Designing a minibinder against a RinA family phage transcriptional regulator

The target was a RinA family phage transcriptional regulator from Limosilactobacillus, possibly a single domain of it: MRKEVKSLVIVILKDYPSIDKKLKSRKFELMHPLHKRDENVGGGRAINRPWTYYDDMLITIDQDRYMHRLKREKEAIDLALQDAGDCTQKIIKECYFNPNHKTIKNLVATGDIWCSTTKAYKLRDQFIVDVAKKLDLDVF

The starting minibinder was: MSEFLFLVEEYIKVVEKIIGKQPKKIKRKFRKVKREFEKIKKKGRASRKEVKKIIKLMMDLFDEMLDKADKMSKKDQKIHKKVQEVLKDIIFLQ

A model of the two together, with the target as the first chain:
């Protein structure tokens, strides 16, 4: 796997814990202008808004490319985690999801995982390959 | 196609904000991206092969800058994070 693809997958893994929050915030932003406009009639003039604004807002949220990308990233990681064994899951959670970003050597030394350092690196790298494939990044 | 061109232009604009502080090697890679973009923009369309080529150039440039990201200012790190987001949007448009 190309170095630049591995780097991108690692960036995606590190962002994984914040995906749900980003989705919630983006959804709120797409909904908020309609409520803000209703509240902001400060010019003394009513802003006339068609009743179809609710349907238009739902279409905008459904078509939002940023939300689609985040959902795709989350799904790829969730599926890869489901396929992974307990040791792999612990490695990924502690190395990438945990803000401290522990090293594999640290995890082995503290007894947090019960596999050799060599096996732990192989499990981590296989997981990264699996995520890259699920995101169609292996074509690059 | 117009959406792809818009996003690549956004990638270039954001990289412009931080490229002046980068080594010559990284500046040269950025010029390759700009040249490839100008070819596509001049034609008004891109084949799948051309799309793959410019995406590979943008990924290579991003990876080179990522290796230097810890040495960037806090402001430039935010801009580099924006480059990352635009790059992902371009890749997953496919």
């Amino acid at each position: 796997m190309r170095k630049e693809v591995k780097s991108l997958v690692i960036v995606i893994l590190k962002d994984y814990p914040s995906i749900d929050k980003k989705l919630k915030s983006r959804k709120f932003e797409l909904m908020h202008p309609l409520h803000k406009r209703d509240e902001n009639v400060g010019g003394g003039r009513a802003i006339n808004r068609p009743w179809t604004y609710y349907d238009d807002m739902l279409i905008t949220i459904d078509q939002d490319r940023y939300m689609h990308r985040l959902k795709r990233e989350k799904e790829a990681i969730d599926l890869a985690l489901q396929d992974a064994g307990d040791c792999t899951q612990k490695i990924i959670k502690e190395c990438y999801f945990n803000p401290n970003h522990k090293t594999i050597k640290n995890l082995v030394a503290t007894g947090d995982i019960w596999c050799s350092t060599t096996k732990a690196y192989k499990l981590r790298d296989q997981f990264i390959v699996d995520v890259a494939k699920k995101l169609d990044l292996d074509v690059f | 196609m117009s959406e792809f061109l818009f996003l690549v232009e956004e990638y270039i604009k954001v990289v412009e904000k931080i490229i002046g502080k980068q080594p010559k090697k990284i500046k040269r890679k950025f010029r390759k991206v700009k040249r490839e973009f100008e070819k596509i923009k001049k034609k008004g369309r891109a084949s799948r092969k051309e799309v793959k080529k410019i995406i590979k150039l943008m990924m290579d440039l991003f990876d080179e800058m990522l290796d230097k990201a810890d040495k960037m200012s806090k402001k430039d790190q935010k801009i580099h994070k924006k480059v990352q987001e635009v790059l992902k949007d371009i890749i997953f448009l496919q």

All structures and binding effects described here are computed predictions that have not been tested in the laboratory.

Round 1. We begin with E10Y, in the binder's first helix, which was predicted to boost binding. The glutamate had made no lasting contact, whereas tyrosine lay against target W51, Y54 and L58. An aromatic ring probably suited this largely nonpolar patch better than a charge. Binder K13 and K17 also reached the patch, although Q84 lost its hold on target V11 and D15. This design became the baseline.

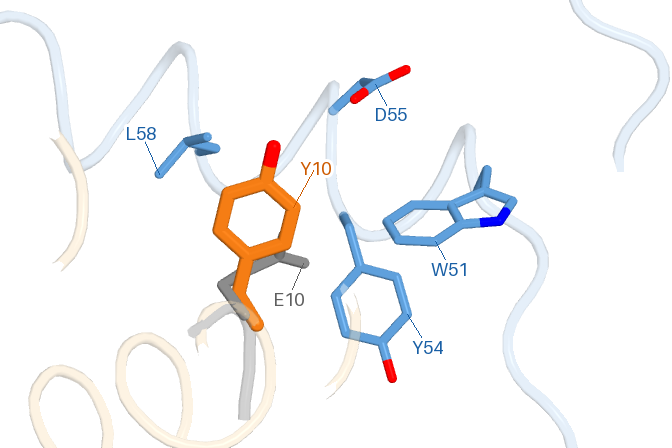
E10Y near target W51, Y54, D55 and L58, with the old binder overlaid on the new pose, the old side chain gray, the new one orange and target residues blue. The close-ups each come from a single predicted structure, whose polar contacts are dashed; the description keeps to bonds found in a majority of the models.

Round 2. Together, E9F, K52Y and E85Y were predicted to diminish binding sharply. In helix 1, F9 still touched target Y54 but gave up a hydrogen bond to it and a salt bridge to target R49. In helix 3, Y52 lost the hydrogen bond to the backbone of target V139. In helix 4, Y85 traded a salt bridge with target R69 for a hydrogen bond to K22. The rings may have returned too little for the polar bonds they cost, and the baseline stood.

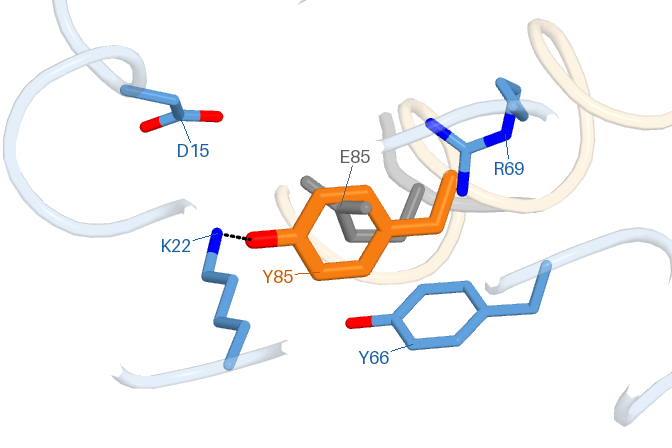
E85Y with target D15, K22, Y66 and R69.

Round 3. M59L and F62M in helix 3, with D89N in helix 4, were predicted to diminish binding. The pose shifted. L59 lost methionine's contact with target V5, and M62 touched target E4 instead of the phenylalanine's partners S7, L8 and V11. N89 replaced a salt bridge to target R69 with a hydrogen bond. Poorer nonpolar packing by helix 3 was a plausible cause, and the set was dropped.

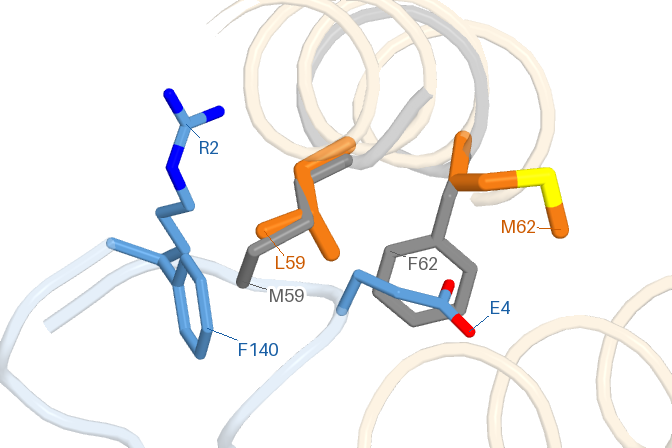
M59L and F62M near target R2, E4 and F140, with the old binder overlaid on the new pose.

Round 4. For K81R, K82N and E85T, all in helix 4, the prediction was greatly diminished binding. Binder K81 and E85 had formed salt bridges with target D15 and R69, respectively, while K82 only grazed target D55. The variant could not be placed reliably on the target, so there were no new contacts to explain the result. It was not kept.

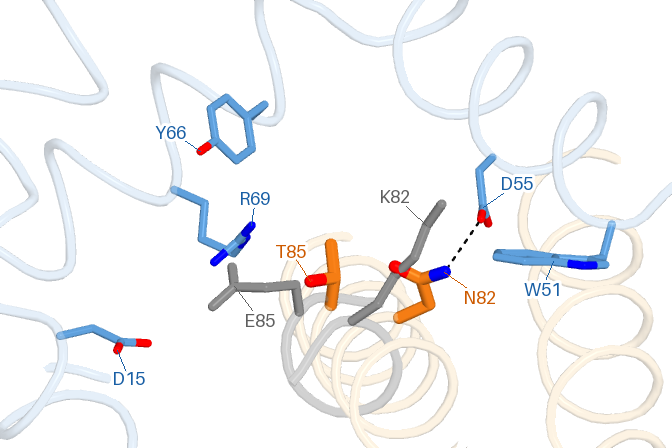
E85T and K82N with target D15, W51, D55, Y66 and R69.

Round 5. The combination of K13R, D63H and K88L was predicted to boost binding. In helix 1, R13 kept lysine's contacts with target W51 and Y54, reached I47, and added hydrogen bonds to Y54 and the R49 backbone. In helix 3, H63 lost a salt bridge to target K3 but retained the hydrogen bond to S7. In helix 4, L88 gave up a salt bridge to target D15, yet stayed against I12 and R69 without putting a positive charge beside that arginine. Any of these could have helped, and all three entered the baseline.

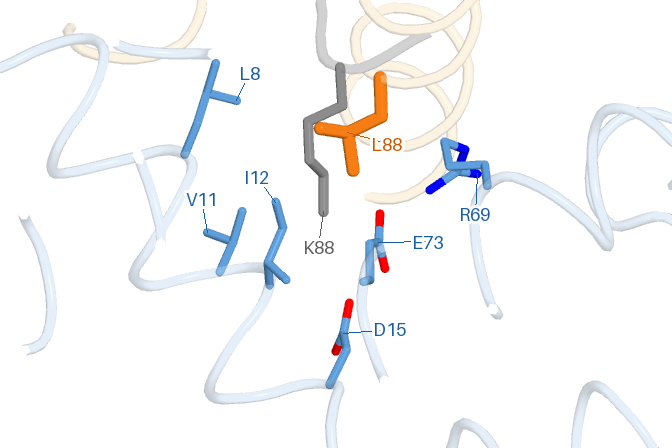
K88L with target L8, V11, I12, D15, R69 and E73.

Round 6. On its own, F37I in helix 2 was predicted to diminish binding. Phenylalanine had only brushed target I47, and isoleucine found no regular partner. Yet the pose moved, and binder F6 lost target Y53 and Y54. The ring may have supported the binder's own fold, though the contacts could not establish that. F37 stayed.

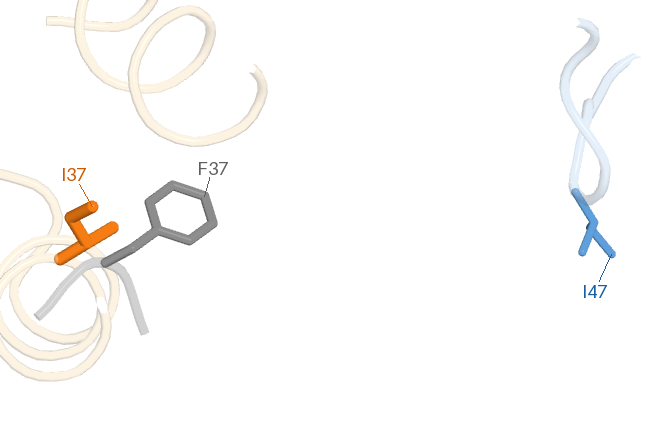
F37I with target I47.

Round 7. E16L in helix 1, with K78R and L88Y in helix 4, was predicted to diminish binding severely. Binder E16 had touched target G43, K78 had no consistent partner, and L88 had rested on target I12 and R69. No dependable pose emerged for the variant. Tyrosine may have been too bulky at 88, but that was only a guess, and the baseline was retained.

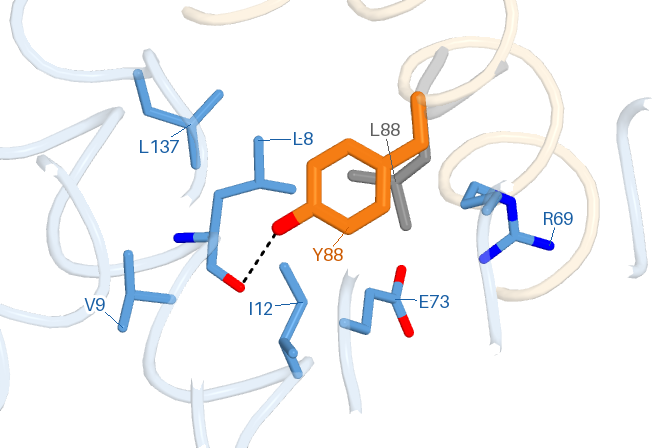
L88Y with target L8, V9, I12, R69, E73 and L137.

Round 8. Next came K56R, K81Y and D89N, which were predicted to boost binding. In helix 3, R56 hydrogen bonded to the backbone of target F140, where lysine had simply packed. Y81 replaced a salt bridge to target D15 with hydrogen bonds to both D15 and K22, removing a like-charge pairing with the latter. N89 exchanged its salt bridge to target R69 for hydrogen bonds to R69 and D62. Neutral groups that both donate and accept hydrogen bonds seemed suited to these mixed charges. The pose shifted, bringing binder L7 onto target I61 and D62. All three were carried forward, though round 3 showed that D89N did not guarantee a gain.

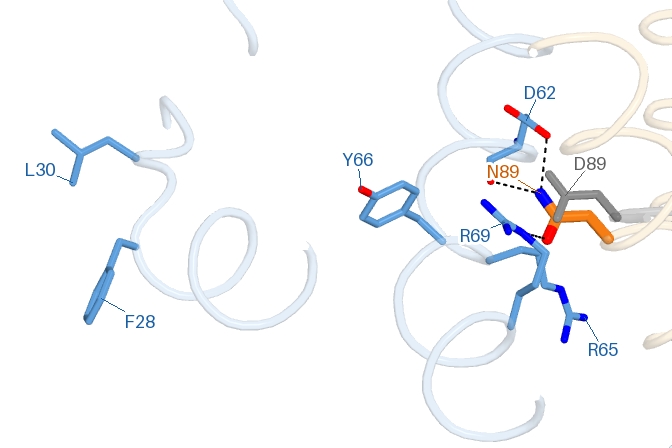
D89N with target F28, L30, D62, R65, Y66 and R69.

Round 9. A steep drop was the result for F6W, E9Q and E85R, which were predicted to diminish binding. W6 touched the same target residues as phenylalanine: Y54, M57, L58 and I61. Q9 lost the hydrogen bond to target Y54. R85 left target R69 to pair with D62, while binder K82 lost its own salt bridge to D62. Disrupting these polar pairings may have been costly, and the mutations were discarded.

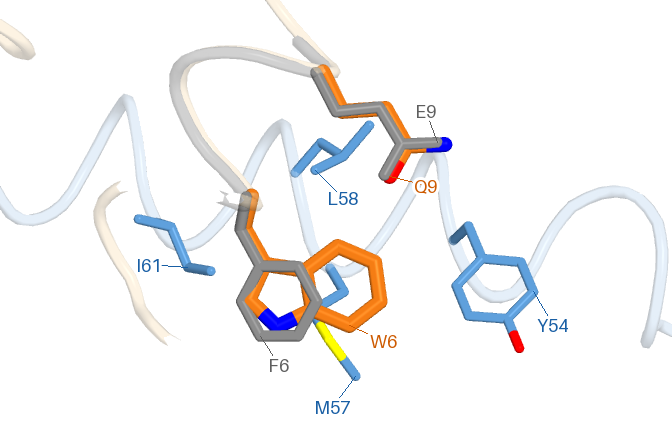
F6W and E9Q with target Y54, M57, L58 and I61.

Round 10. F62W was predicted to leave binding about the same. The larger ring extended from target L8 to S7 and V11, but binder L66 lost V11 and binder Q84 lost its hydrogen bond to target D15. Gains and losses apparently balanced, so the baseline kept phenylalanine.

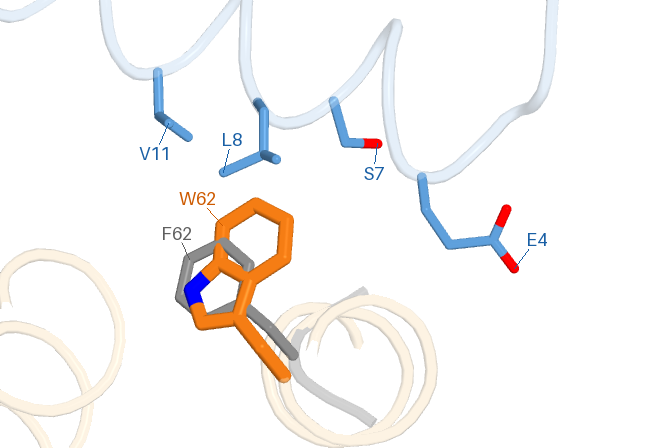
F62W with target E4, S7, L8 and V11.

Round 11. With K52V, H63K and N89Q, predicted binding was essentially unchanged. V52 touched target F140 as lysine had. K63 stayed against target K3 and E4 but lost the hydrogen bond to S7. Q89 kept a hydrogen bond to target R69 and swapped those to D62 for one to the R65 backbone. These positions seemed to allow some latitude, but none of the mutations was adopted.

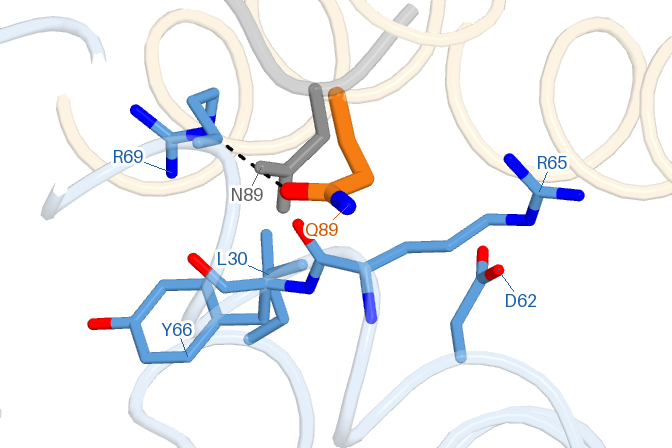
N89Q with target L30, D62, R65, Y66 and R69.

Round 12. The single mutation M59F was predicted to diminish binding greatly. Phenylalanine kept methionine's partners, target V5, L8 and F140, and added E4, while binder Q84 lost its hydrogen bond to target D15. The contacts alone hardly explained so large an effect. Perhaps flexible, unbranched methionine fitted where a rigid ring could not, which would also agree with the leucine in round 3. M59 remained.

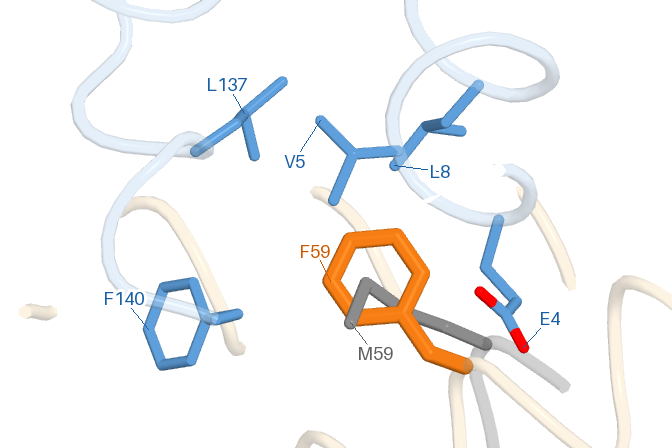
M59F with target E4, V5, L8, L137 and F140.

Round 13. F6Y made no appreciable difference to predicted binding. Either ring lay across target Y54, M57, L58 and I61, and the added hydroxyl gained no hydrogen bond to the target. The shared ring presumably did the work, and the baseline kept F6.

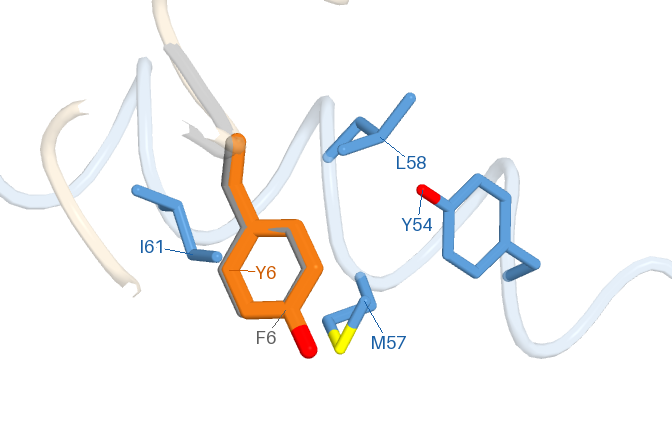
F6Y with target Y54, M57, L58 and I61.

Round 14. E3K, K52R and L88F were predicted to diminish binding substantially. K3, at the start of the binder's first helix, still touched target I61, and R52 still touched target F140. F88 added target V11 to leucine's L8, I12 and R69, but binder F6, L7 and Y10 lost contacts with target L58, D62 and I59, respectively. As in round 7, a ring at 88 may have crowded the interface, though neither round isolated it. The baseline held.

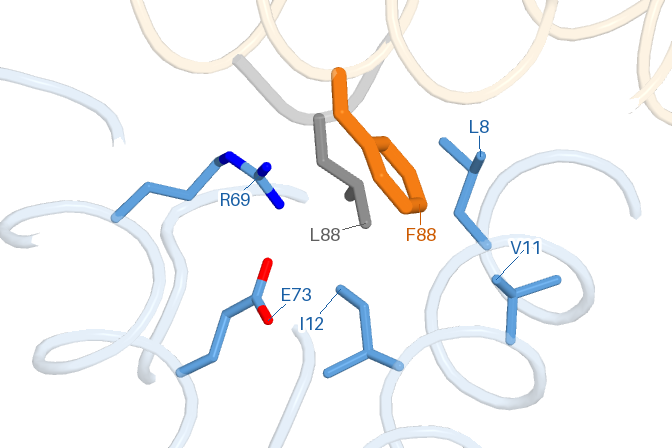
L88F with target L8, V11, I12, R69 and E73.

Round 15. Q84E, in helix 4, was predicted to diminish binding. Both side chains rested on target V11, but only glutamine hydrogen bonded to target D15. Glutamate lacks the amide's hydrogen bond donor and probably placed a negative charge near that aspartate. Glutamine was retained.

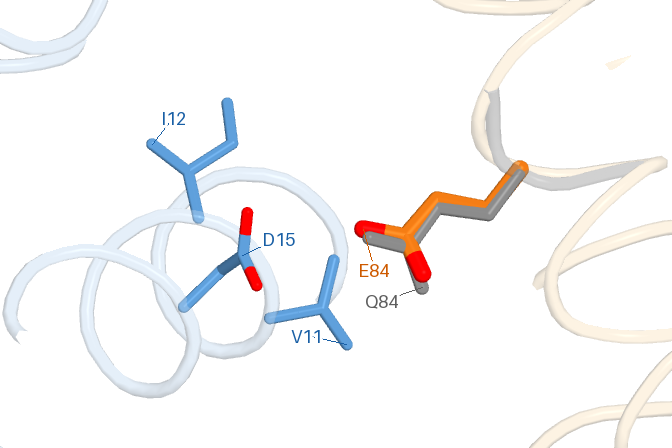
Q84E with target V11, I12 and D15.

Round 16. R13E, I55L and R56Q together were predicted to diminish binding heavily. Binder R13 had lain on target Y54 and L58 and formed a salt bridge with D55, whereas E13 lost all this and faced D55 with a like charge. In helix 3, L55 still touched target F140, but Q56 lost the hydrogen bond to its backbone. The charge reversal was a likely contributor, and the set was rejected.

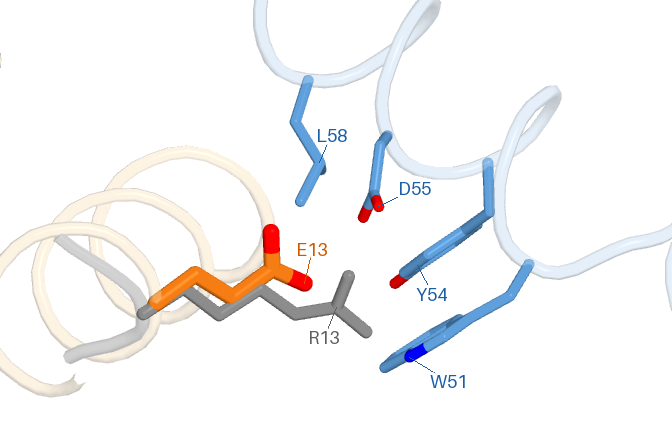
R13E with target W51, Y54, D55 and L58.

Round 17. For Y10W, binding was predicted to hold steady. Tryptophan covered the same target residues that tyrosine did in this pose, L58, I59 and D62, and added a hydrogen bond to D62. That bond brought no evident gain, suggesting that aromatic packing mattered more here. Y10 stayed.

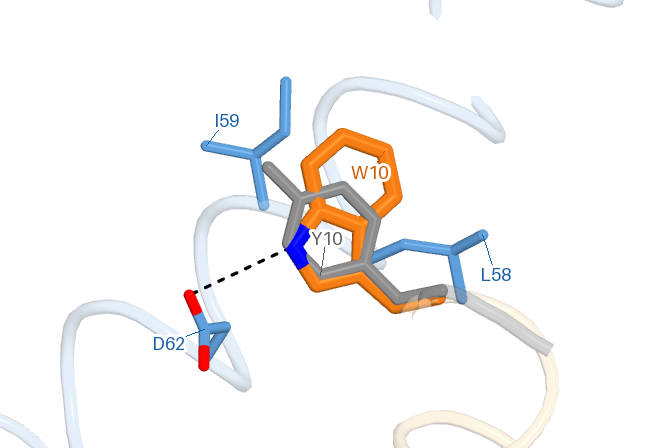
Y10W with target L58, I59 and D62.

The best design was therefore the baseline from round 8, carrying E10Y, K13R, K56R, D63H, K81Y, K88L and D89N. It had a confidently modeled interface and was predicted to bind far better than the start: MSEFLFLVEYYIRVVEKIIGKQPKKIKRKFRKVKREFEKIKKKGRASRKEVKKIIRLMMDLFHEMLDKADKMSKKDQKIHYKVQEVLLNIIFLQ

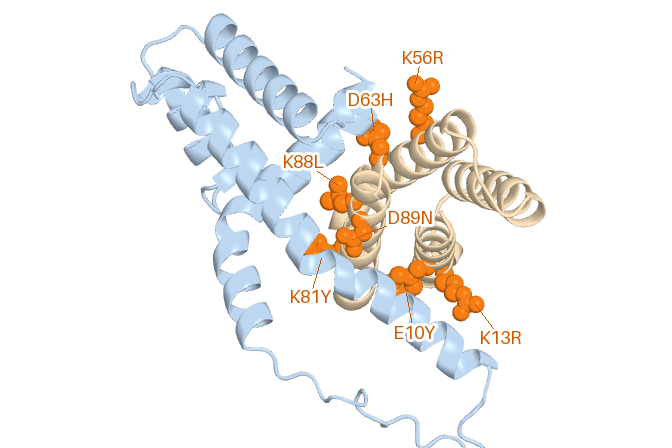
The final complex, with the target pale blue, the binder pale orange and side chains that differ from the start as orange spheres.

So what did this target want? On binder helix 1, the predictions favored phenylalanine or tyrosine at 6 and tyrosine or tryptophan at 10, covering the surface around target L58. Beside them, E9 hydrogen bonded to target Y54 and R13 paired with target D55. On helix 3, they favored methionine at 59 against target V5, L8 and F140, an aromatic ring at 62 over target L8, and arginine at 56 reaching the target F140 backbone.

On helix 4, the favored design placed leucine at 88 against target L8 and I12, with F92 packed near target R72 and L135, although 92 was never varied. Neutral hydrogen bonding side chains at 81, 84 and 89 met target D15, K22, D62 and R69, while E85 kept a salt bridge to R69.

The predictions argued most directly against phenylalanine at 59, glutamate at 84 and isoleucine at 37. Rings at 88, a negative charge at 13, and replacing E9 or E85 also looked unfavorable, but those were tried only alongside other mutations.